User: The target is a nucleotidase from Desulfitobacteriaceae: MRIGVDIDGVVSDSYRAWVRELNGHFGTNILELKNYDMHLDFGVSWEAMGKYFDDNVAHLFDIPHPVAGAKEGIDKLIREGHEVVYVTARSLEEEKYTVRWLEKYKIPYEHILFTSFQCKVEYALHWKLEIFLEDYLGNAQAISEAGIPVLLLDASYNKGELPSGITRCQDWHEIIKEIRERSSYPKSASI

The starting design is a 63-residue minibinder: MPFAARMALEMMVRLRQAIARTARAYRRAGGRERERLDREYRELVEQLERLTREFAEYLRSQQ

Co-folded model of the target and the binder:
């Protein structure tokens, strides 16, 4: 299958690392995010949050560890003949930090699509992605509405009921299980 | 473009998508679900309007 994969929160354990850094910078003690927009949890403006990232992007993109099971899971998907296409909201202007990080952890990559704040749906349709791995419910909903199944990796900021076409996974073990089950059965056998 | 500006633009895109999604669901809903979706739609529109004003002020402060 051709699989779309988000980076932050799916491959890179970005939000866990960033919460730790932001607690140090803003003098807070946030234990877990309730909101995808982190500035809401920290009680700061989006401008202040954005300035911190502006001043520290090289560091902030370097410090996360991979999500548990992500490297092994991606290696398995590729060995089983799947094509992995990374689709990230990160900017192409900062591509070098993303590539450096993937190479640091020996995470294979062939295609990385930098949306630079554009809608992921258009990239997913153009690249004919058959399933998408996401952590943000808003993106998952938009992609699912375009007819692409989504596996949502469970997180503190994406709780709640899911519409048809989105499946919650607790970890990369469940992601791999779902992909294997879906690739074993014909999807469109009803002609 | 500064990270703050890119962040705000992404938030606006997400709000516009959420507004469109909620409007579509509202047209198909009835009863209490329709009433809840109407409230959600108005809250999202208010958030987008606020963010748009804040972004305009931010841009002026960059000059």
């Amino acid at each position: 299958m051709r699989i779309g994969v988000d980076i932050d929160g799916v491959v890179s354990d970005s939000y866990r690392a960033w919460v730790r850094e932001l607690n140090g910078h803003f003098g807070t003690n946030i234990l877990e995010l309730k909101n995808y927009d982190m500035h809401l949890d920290f009680g700061v403006s989006w401008e202040a949050m954005g300035k911190y990232f502006d001043d520290n992007v090289a560091h902030l993109f370097d410090i996360p560890h991979p999500v548990a099971g992500a490297k092994e899971g991606i290696d398995k998907l590729i060995r089983e003949g799947h094509e992995v296409v990374y689709v990230t909201a990160r900017s192409l202007e900062e591509e070098k930090y993303t590539v450096r990080w993937l190479e640091k952890y020996k995470i294979p990559y062939e295609h990385i699509l930098f949306t630079s704040f554009q809608c992921k749906v258009e990239y997913a349709l153009h690249w004919k992605l058959e399933i998408f791995l996401e952590d943000y419910l808003g993106n998952a909903q938009a992609i699912s509405e375009a007819g692409i199944p989504v596996l949502l990796l469970d997180a503190s900021y994406n709780k709640g009921e899911l519409p048809s076409g989105i499946t919650r996974c607790q970890d990369w073990h469940e992601i791999i299980k779902e992909i294997r089950e879906r690739s074993s059965y014909p999807k469109s056998a009803s002609i | 473009m500064p990270f703050a500006a890119r962040m705000a633009l992404e938030m606006m895109v997400r709000l516009r998508q959420a507004i469109a999604r909620t409007a579509r669901a509202y047209r198909r809903a009835g009863g209490r679900e329709r009433e809840r979706l109407d409230r959600e739609y108005r809250e999202l529109v208010e958030q987008l309007e606020r963010l748009t004003r804040e972004f305009a002020e931010y841009l002026r402060s960059q000059q």

Where does it sit?

Model: Its first helix lies across the target's helical residues Trp46, Met49 and Phe53, passes the loops carrying Ser91, Phe117 and Tyr136, and reaches Gln141 and Glu145. Its second helix also meets the target's Trp46. All structures and binding effects here are model predictions, and experiments might show something different.

User: What do E10L and E54F do together?

Model: This candidate is predicted to bind far more weakly. In the starting design, the binder's Glu10 rests on the target's Phe117, and its Glu54 packs against and hydrogen-bonds to the target's Trp46. Phenylalanine cannot accept that bond, which may matter, but the candidate has no reliable placement to inspect, and either change could be responsible.

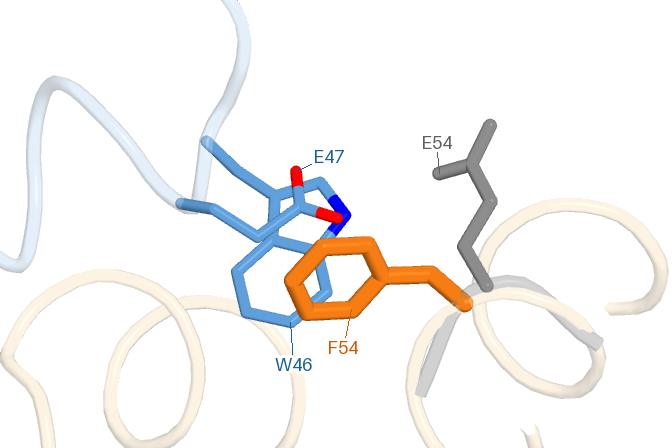
E54F laid onto the earlier design's pose near Trp46 and Glu47, with the old side chain gray, the new one orange and target residues blue. Each close-up shows one of several predicted models, with close polar atoms joined by dashes; the discussion ignores those that don't recur across predictions.

User: What about F3Y with A8M?

Model: It comes out far behind in the prediction, with no dependable pose. The binder's Phe3 normally packs against the target's Phe53 and Asp54, and its Ala8 against Trp46. Tyrosine adds only a hydroxyl, whereas methionine is much longer than alanine, so crowding at position 8 is a plausible cause.

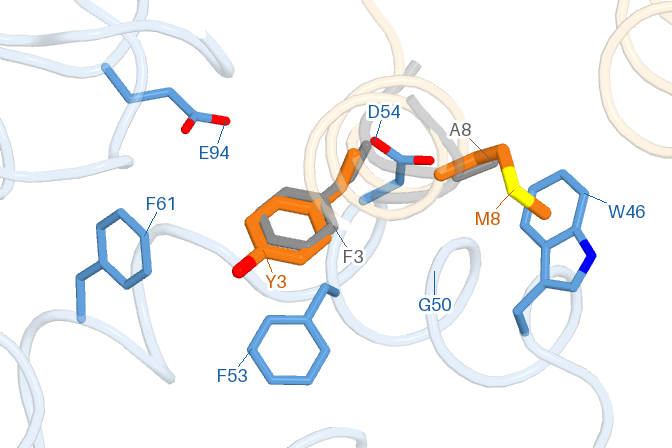
F3Y and A8M with the target's Trp46, Gly50, Phe53 and Asp54.

User: And A8I with R14H?

Model: Predicted binding is much weaker. The binder's Ile8 still meets the target's Trp46. Its His14 keeps packing on the target's Tyr136 but lacks the arginine's hydrogen bond to it, salt bridge to Asp37 and contact with Tyr36. The binder's Arg6, Met7 and Met11 also lose contacts, suggesting a wider disturbance of the helix's fit.

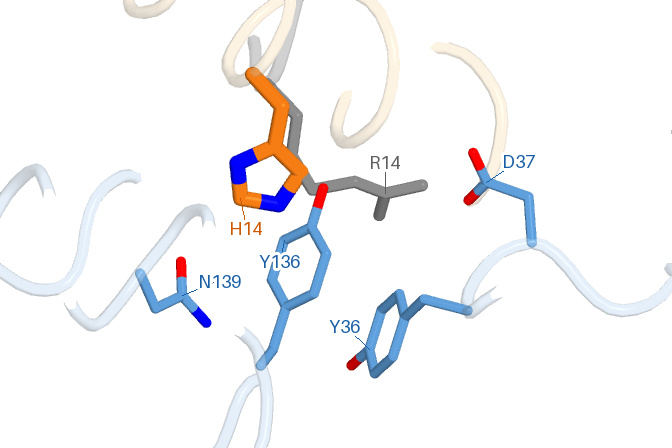
R14H with the target's Tyr36, Asp37, Tyr136 and Asn139.

User: How does R6Y with F55L fare?

Model: It is predicted to bind more weakly. The binder's Arg6 forms salt bridges with the target's Glu93 and Glu94, hydrogen-bonds to Ser91 and packs on Phe117. Uncharged Tyr6 trades all that for contact with Ser116. Binder position 55 only grazes the target's Trp46 either way, so the arginine seems the likelier loss.

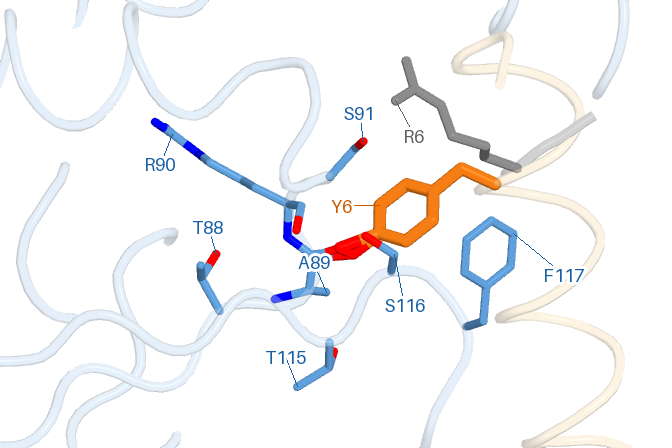
R6Y with the target's Ser91, Ser116 and Phe117.

User: What happens with M11F and E54R?

Model: The pair comes out behind in the prediction. The binder's Phe11 packs on the target's Asp37, His39 and Leu40, where methionine lay against His39 and Trp46. Its Arg54 makes a salt bridge to the target's Glu47, giving up the hydrogen bond and packing with Trp46. The binder's Phe3 gains contacts while its Arg21 loses some. Both changed residues leave the tryptophan, which may outweigh the gains.

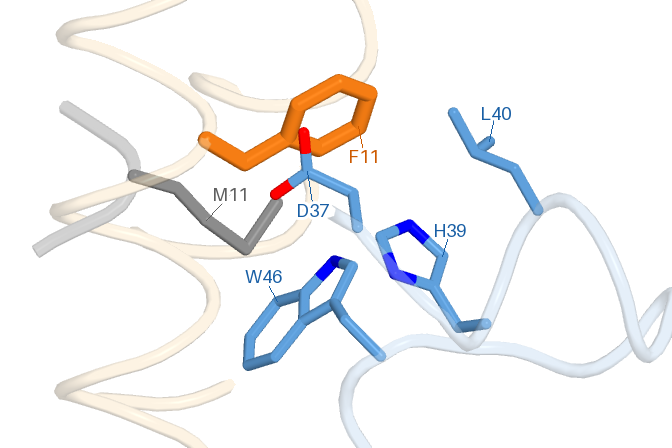
M11F with the target's Asp37, His39, Leu40 and Trp46.

User: And F3L with A8W?

Model: Predicted binding is far weaker, and the binder has no trustworthy placement. Leucine removes the ring that lay against the target's Phe53, while tryptophan puts great bulk where alanine met Trp46. Crowding at binder position 8 would fit again, though it is not isolated.

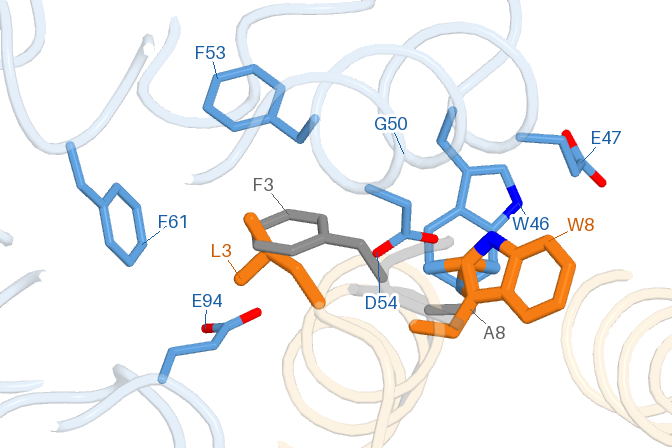
F3L and A8W with the target's Trp46, Gly50, Phe53 and Asp54.

User: What does F3Y do alongside R14Q?

Model: This candidate is predicted to bind more tightly, and it becomes the best design so far. The binder's Tyr3 keeps the packing on the target's Phe53 and Asp54 and the backbone hydrogen bond to Asp54. Its Gln14 loses the Asp37 salt bridge and the Tyr136 hydrogen bond, but packs on the target's Tyr136 and Gly138 and hydrogen-bonds to Asn139. A shorter, neutral amide may suit that spot, although the credit cannot be divided and the binder's Arg6 loses its bridge to Glu93. Since Tyr3 is tolerated here, A8M looks more responsible for the earlier setback.

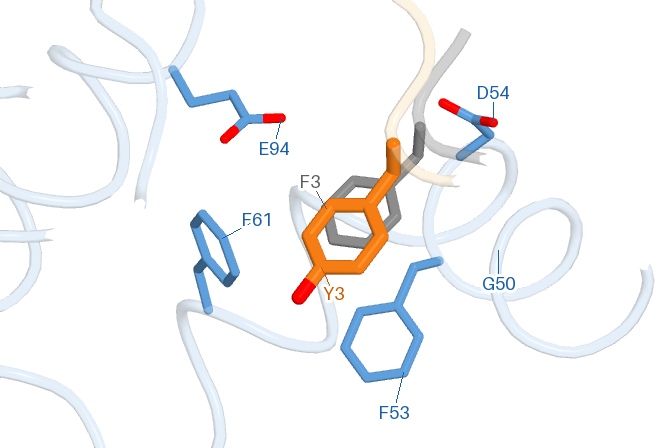
F3Y with the target's Gly50, Phe53, Asp54, Phe61 and Glu94.

User: What if P2T and Q17L are added to that?

Model: The result comes out ahead in the prediction, so both changes carry forward. Binder position 2 only brushes the target's Asp54, before and after. The binder's Gln17 lightly touches the target's Cys119, Gly138 and Ala142, and Leu17 just Ala142. Elsewhere, the binder's Tyr58 gains packing on the target's Glu47. These contacts do little to explain the gain, though leucine generally favors helices.

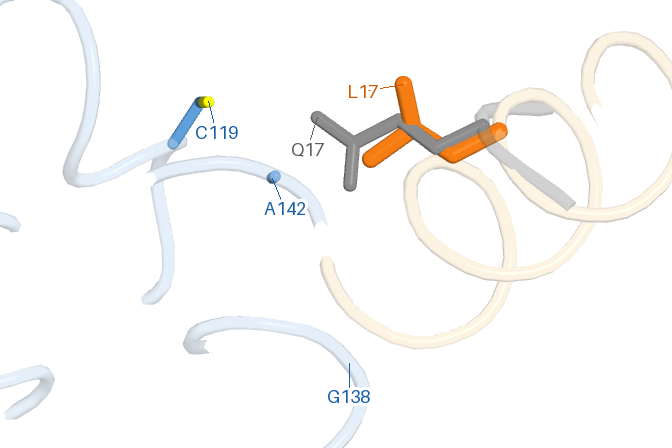
Q17L with the target's Cys119, Gly138 and Ala142.

User: What about T2P and Y3F, restoring the original residues there?

Model: Predicted binding is weaker than for the best design so far, so Thr2 and Tyr3 stay. In that design the binder's Tyr3 also reaches the target's Phe117 and has its backbone bond to Asp54. Phe3 lacks both, keeping only the packing on Phe53 and Asp54. Proline might also constrain the start of the helix, so either reversal could matter.

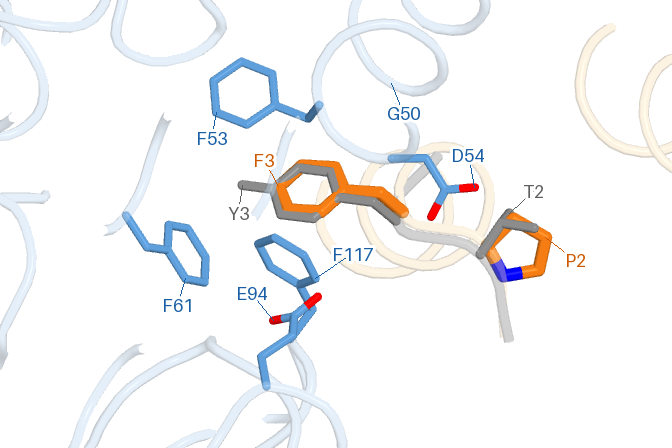
Y3F and T2P with the target's Phe53, Asp54 and Phe117.

User: How do A4K and F55A fare?

Model: They come out far behind in the prediction, without a credible pose. The binder's Ala4 sits against the target's Gly50, with a backbone hydrogen bond to Asp54, and such a close approach probably leaves little room for lysine. The binder's Phe55 hardly meets the target, but shrinking it could loosen the binder's own packing.

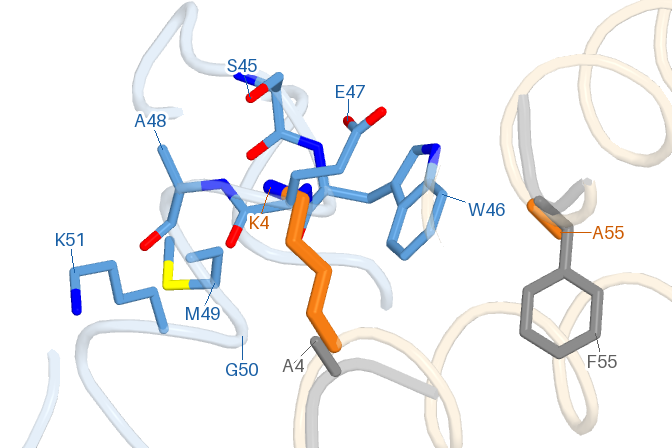
A4K and F55A laid onto the earlier design's pose, near the target's Trp46, Glu47, Gly50 and Lys51.

User: And R6Y paired with R21M?

Model: This candidate is predicted to bind much more weakly. The binder's Tyr6 keeps the arginine's packing and hydrogen-bonds to the target's Ser91 and Glu93, but the salt bridge to Glu94 goes. Its Met21 packs on the target's Gln141 and Glu145 without the arginine's bridge to Glu145, and its Arg24 loses that partner too. Packing and neutral hydrogen bonds seem poor substitutes for charge at these acidic patches.

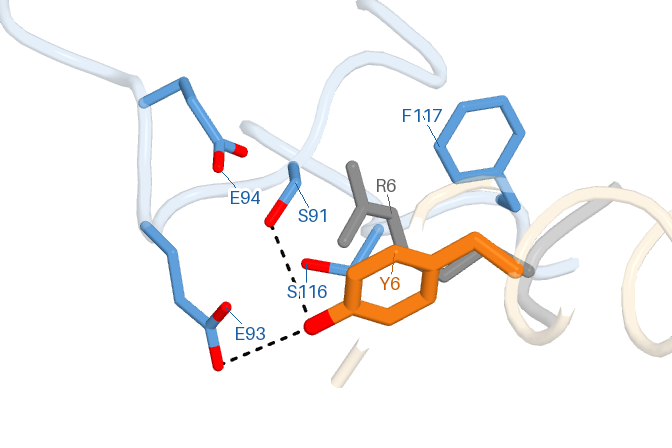
R6Y with the target's Ser91, Glu93, Glu94, Ser116 and Phe117.

User: What do Y3I and M7Y do?

Model: Predicted binding is about the same, and neither change is kept. The binder's Ile3 holds on to the target's Phe53 and Asp54 and swaps Phe117 for Val57. Its Tyr7 retains methionine's packing on the target's Trp46 and Met49, reaches Asp37 and His39, and hydrogen-bonds to His39 and the backbone of Met38. The changes may offset each other, or the added contacts may be worth little.

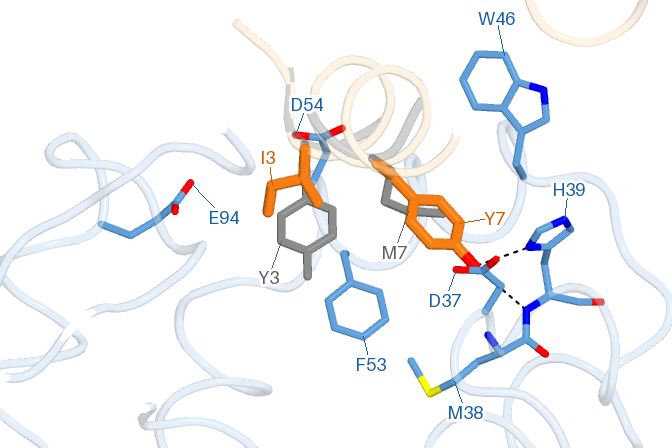
Y3I and M7Y with the target's Met38, His39, Trp46, Phe53 and Asp54.

User: What about M1N with L51Q?

Model: It comes out behind in the prediction. The binder's Met1 only skims the target's Glu93, and Asn1 makes no lasting contact. The binder's Gln51 still lies on the target's Trp46, but a polar amide probably suits that ring less well than leucine. The binder's Met11 also loses contact with the target's Asp37.

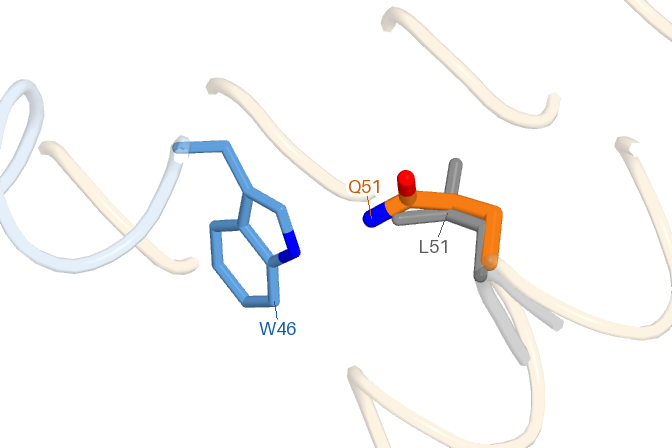
L51Q with the target's Trp46.

User: And E10G with Y41R?

Model: This pair is predicted to bind more tightly and carries forward. The binder's Glu10 packs on the target's Phe117, whereas Gly10 scarcely touches Phe117 and Gln118. The binder's Met7 now reaches Phe117, while its Arg6 leaves Ser116. Removing a charged side chain beside the ring may allow a better fit. Binder position 41 has no regular target contact either way, but an indirect contribution is possible.

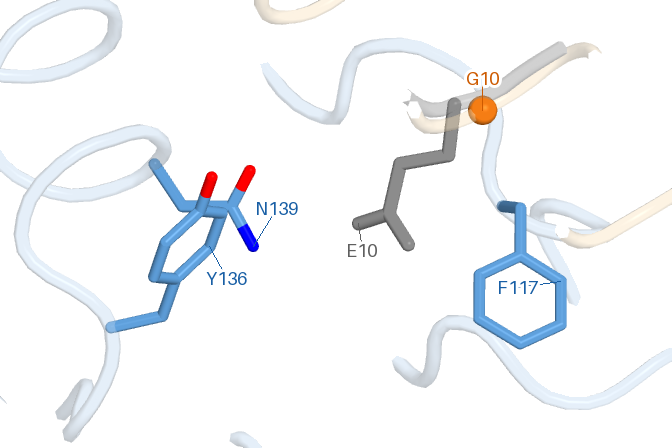
E10G with the target's Phe117, Tyr136 and Asn139.

User: What happens with A8Y and Q14L?

Model: Predicted binding is far weaker, with no reliable pose. Tyrosine enlarges the binder's Ala8 next to the target's Trp46, and leucine cannot make the hydrogen bond from the binder's Gln14 to the target's Asn139. Either could account for the drop.

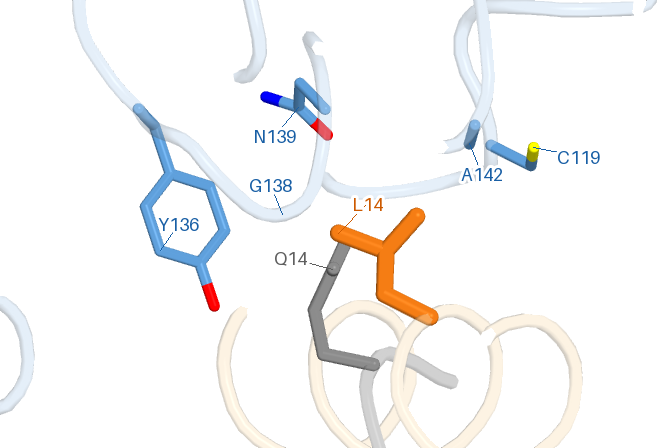
Q14L with the target's Tyr136, Gly138 and Asn139.

User: Which design is best overall?

Model: The one carrying P2T, F3Y, E10G, R14Q, Q17L and Y41R. It is predicted to bind far more tightly than the start, with a confidently modelled interface.

Its sequence is: MTYAARMALGMMVQLRLAIARTARAYRRAGGRERERLDRERRELVEQLERLTREFAEYLRSQQ

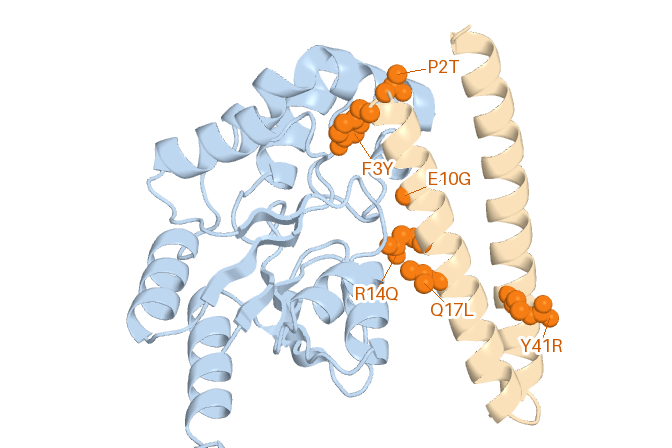
The final complex, with the target pale blue, the binder pale orange and side chains that differ from the start as orange spheres.

User: So what does this target want from a binder?

Model: The predictions favor surrounding the target's Trp46 with the binder's Met7, Ala8, Met11, Leu51 and Tyr58, plus Glu54 as a hydrogen-bond partner. They favor a hydrophobic side chain at binder position 3, here tyrosine, against the target's Phe53, and small residues at positions 4 and 8. Glycine at binder position 10 fits beside the target's Phe117, and glutamine at 14 pairs with Asn139. Positive charge suits the acidic patches, with the binder's Arg6 facing the target's Glu94, and its Arg21 and Arg24 facing Glu145.

They disfavor bulk at binder positions 4 and 8, where every enlargement accompanies a large predicted loss, as well as neutral replacements for Arg6 and Arg21 and changes that pull side chains off the target's Trp46. Because every change comes in a pair, these preferences for single positions remain inferences.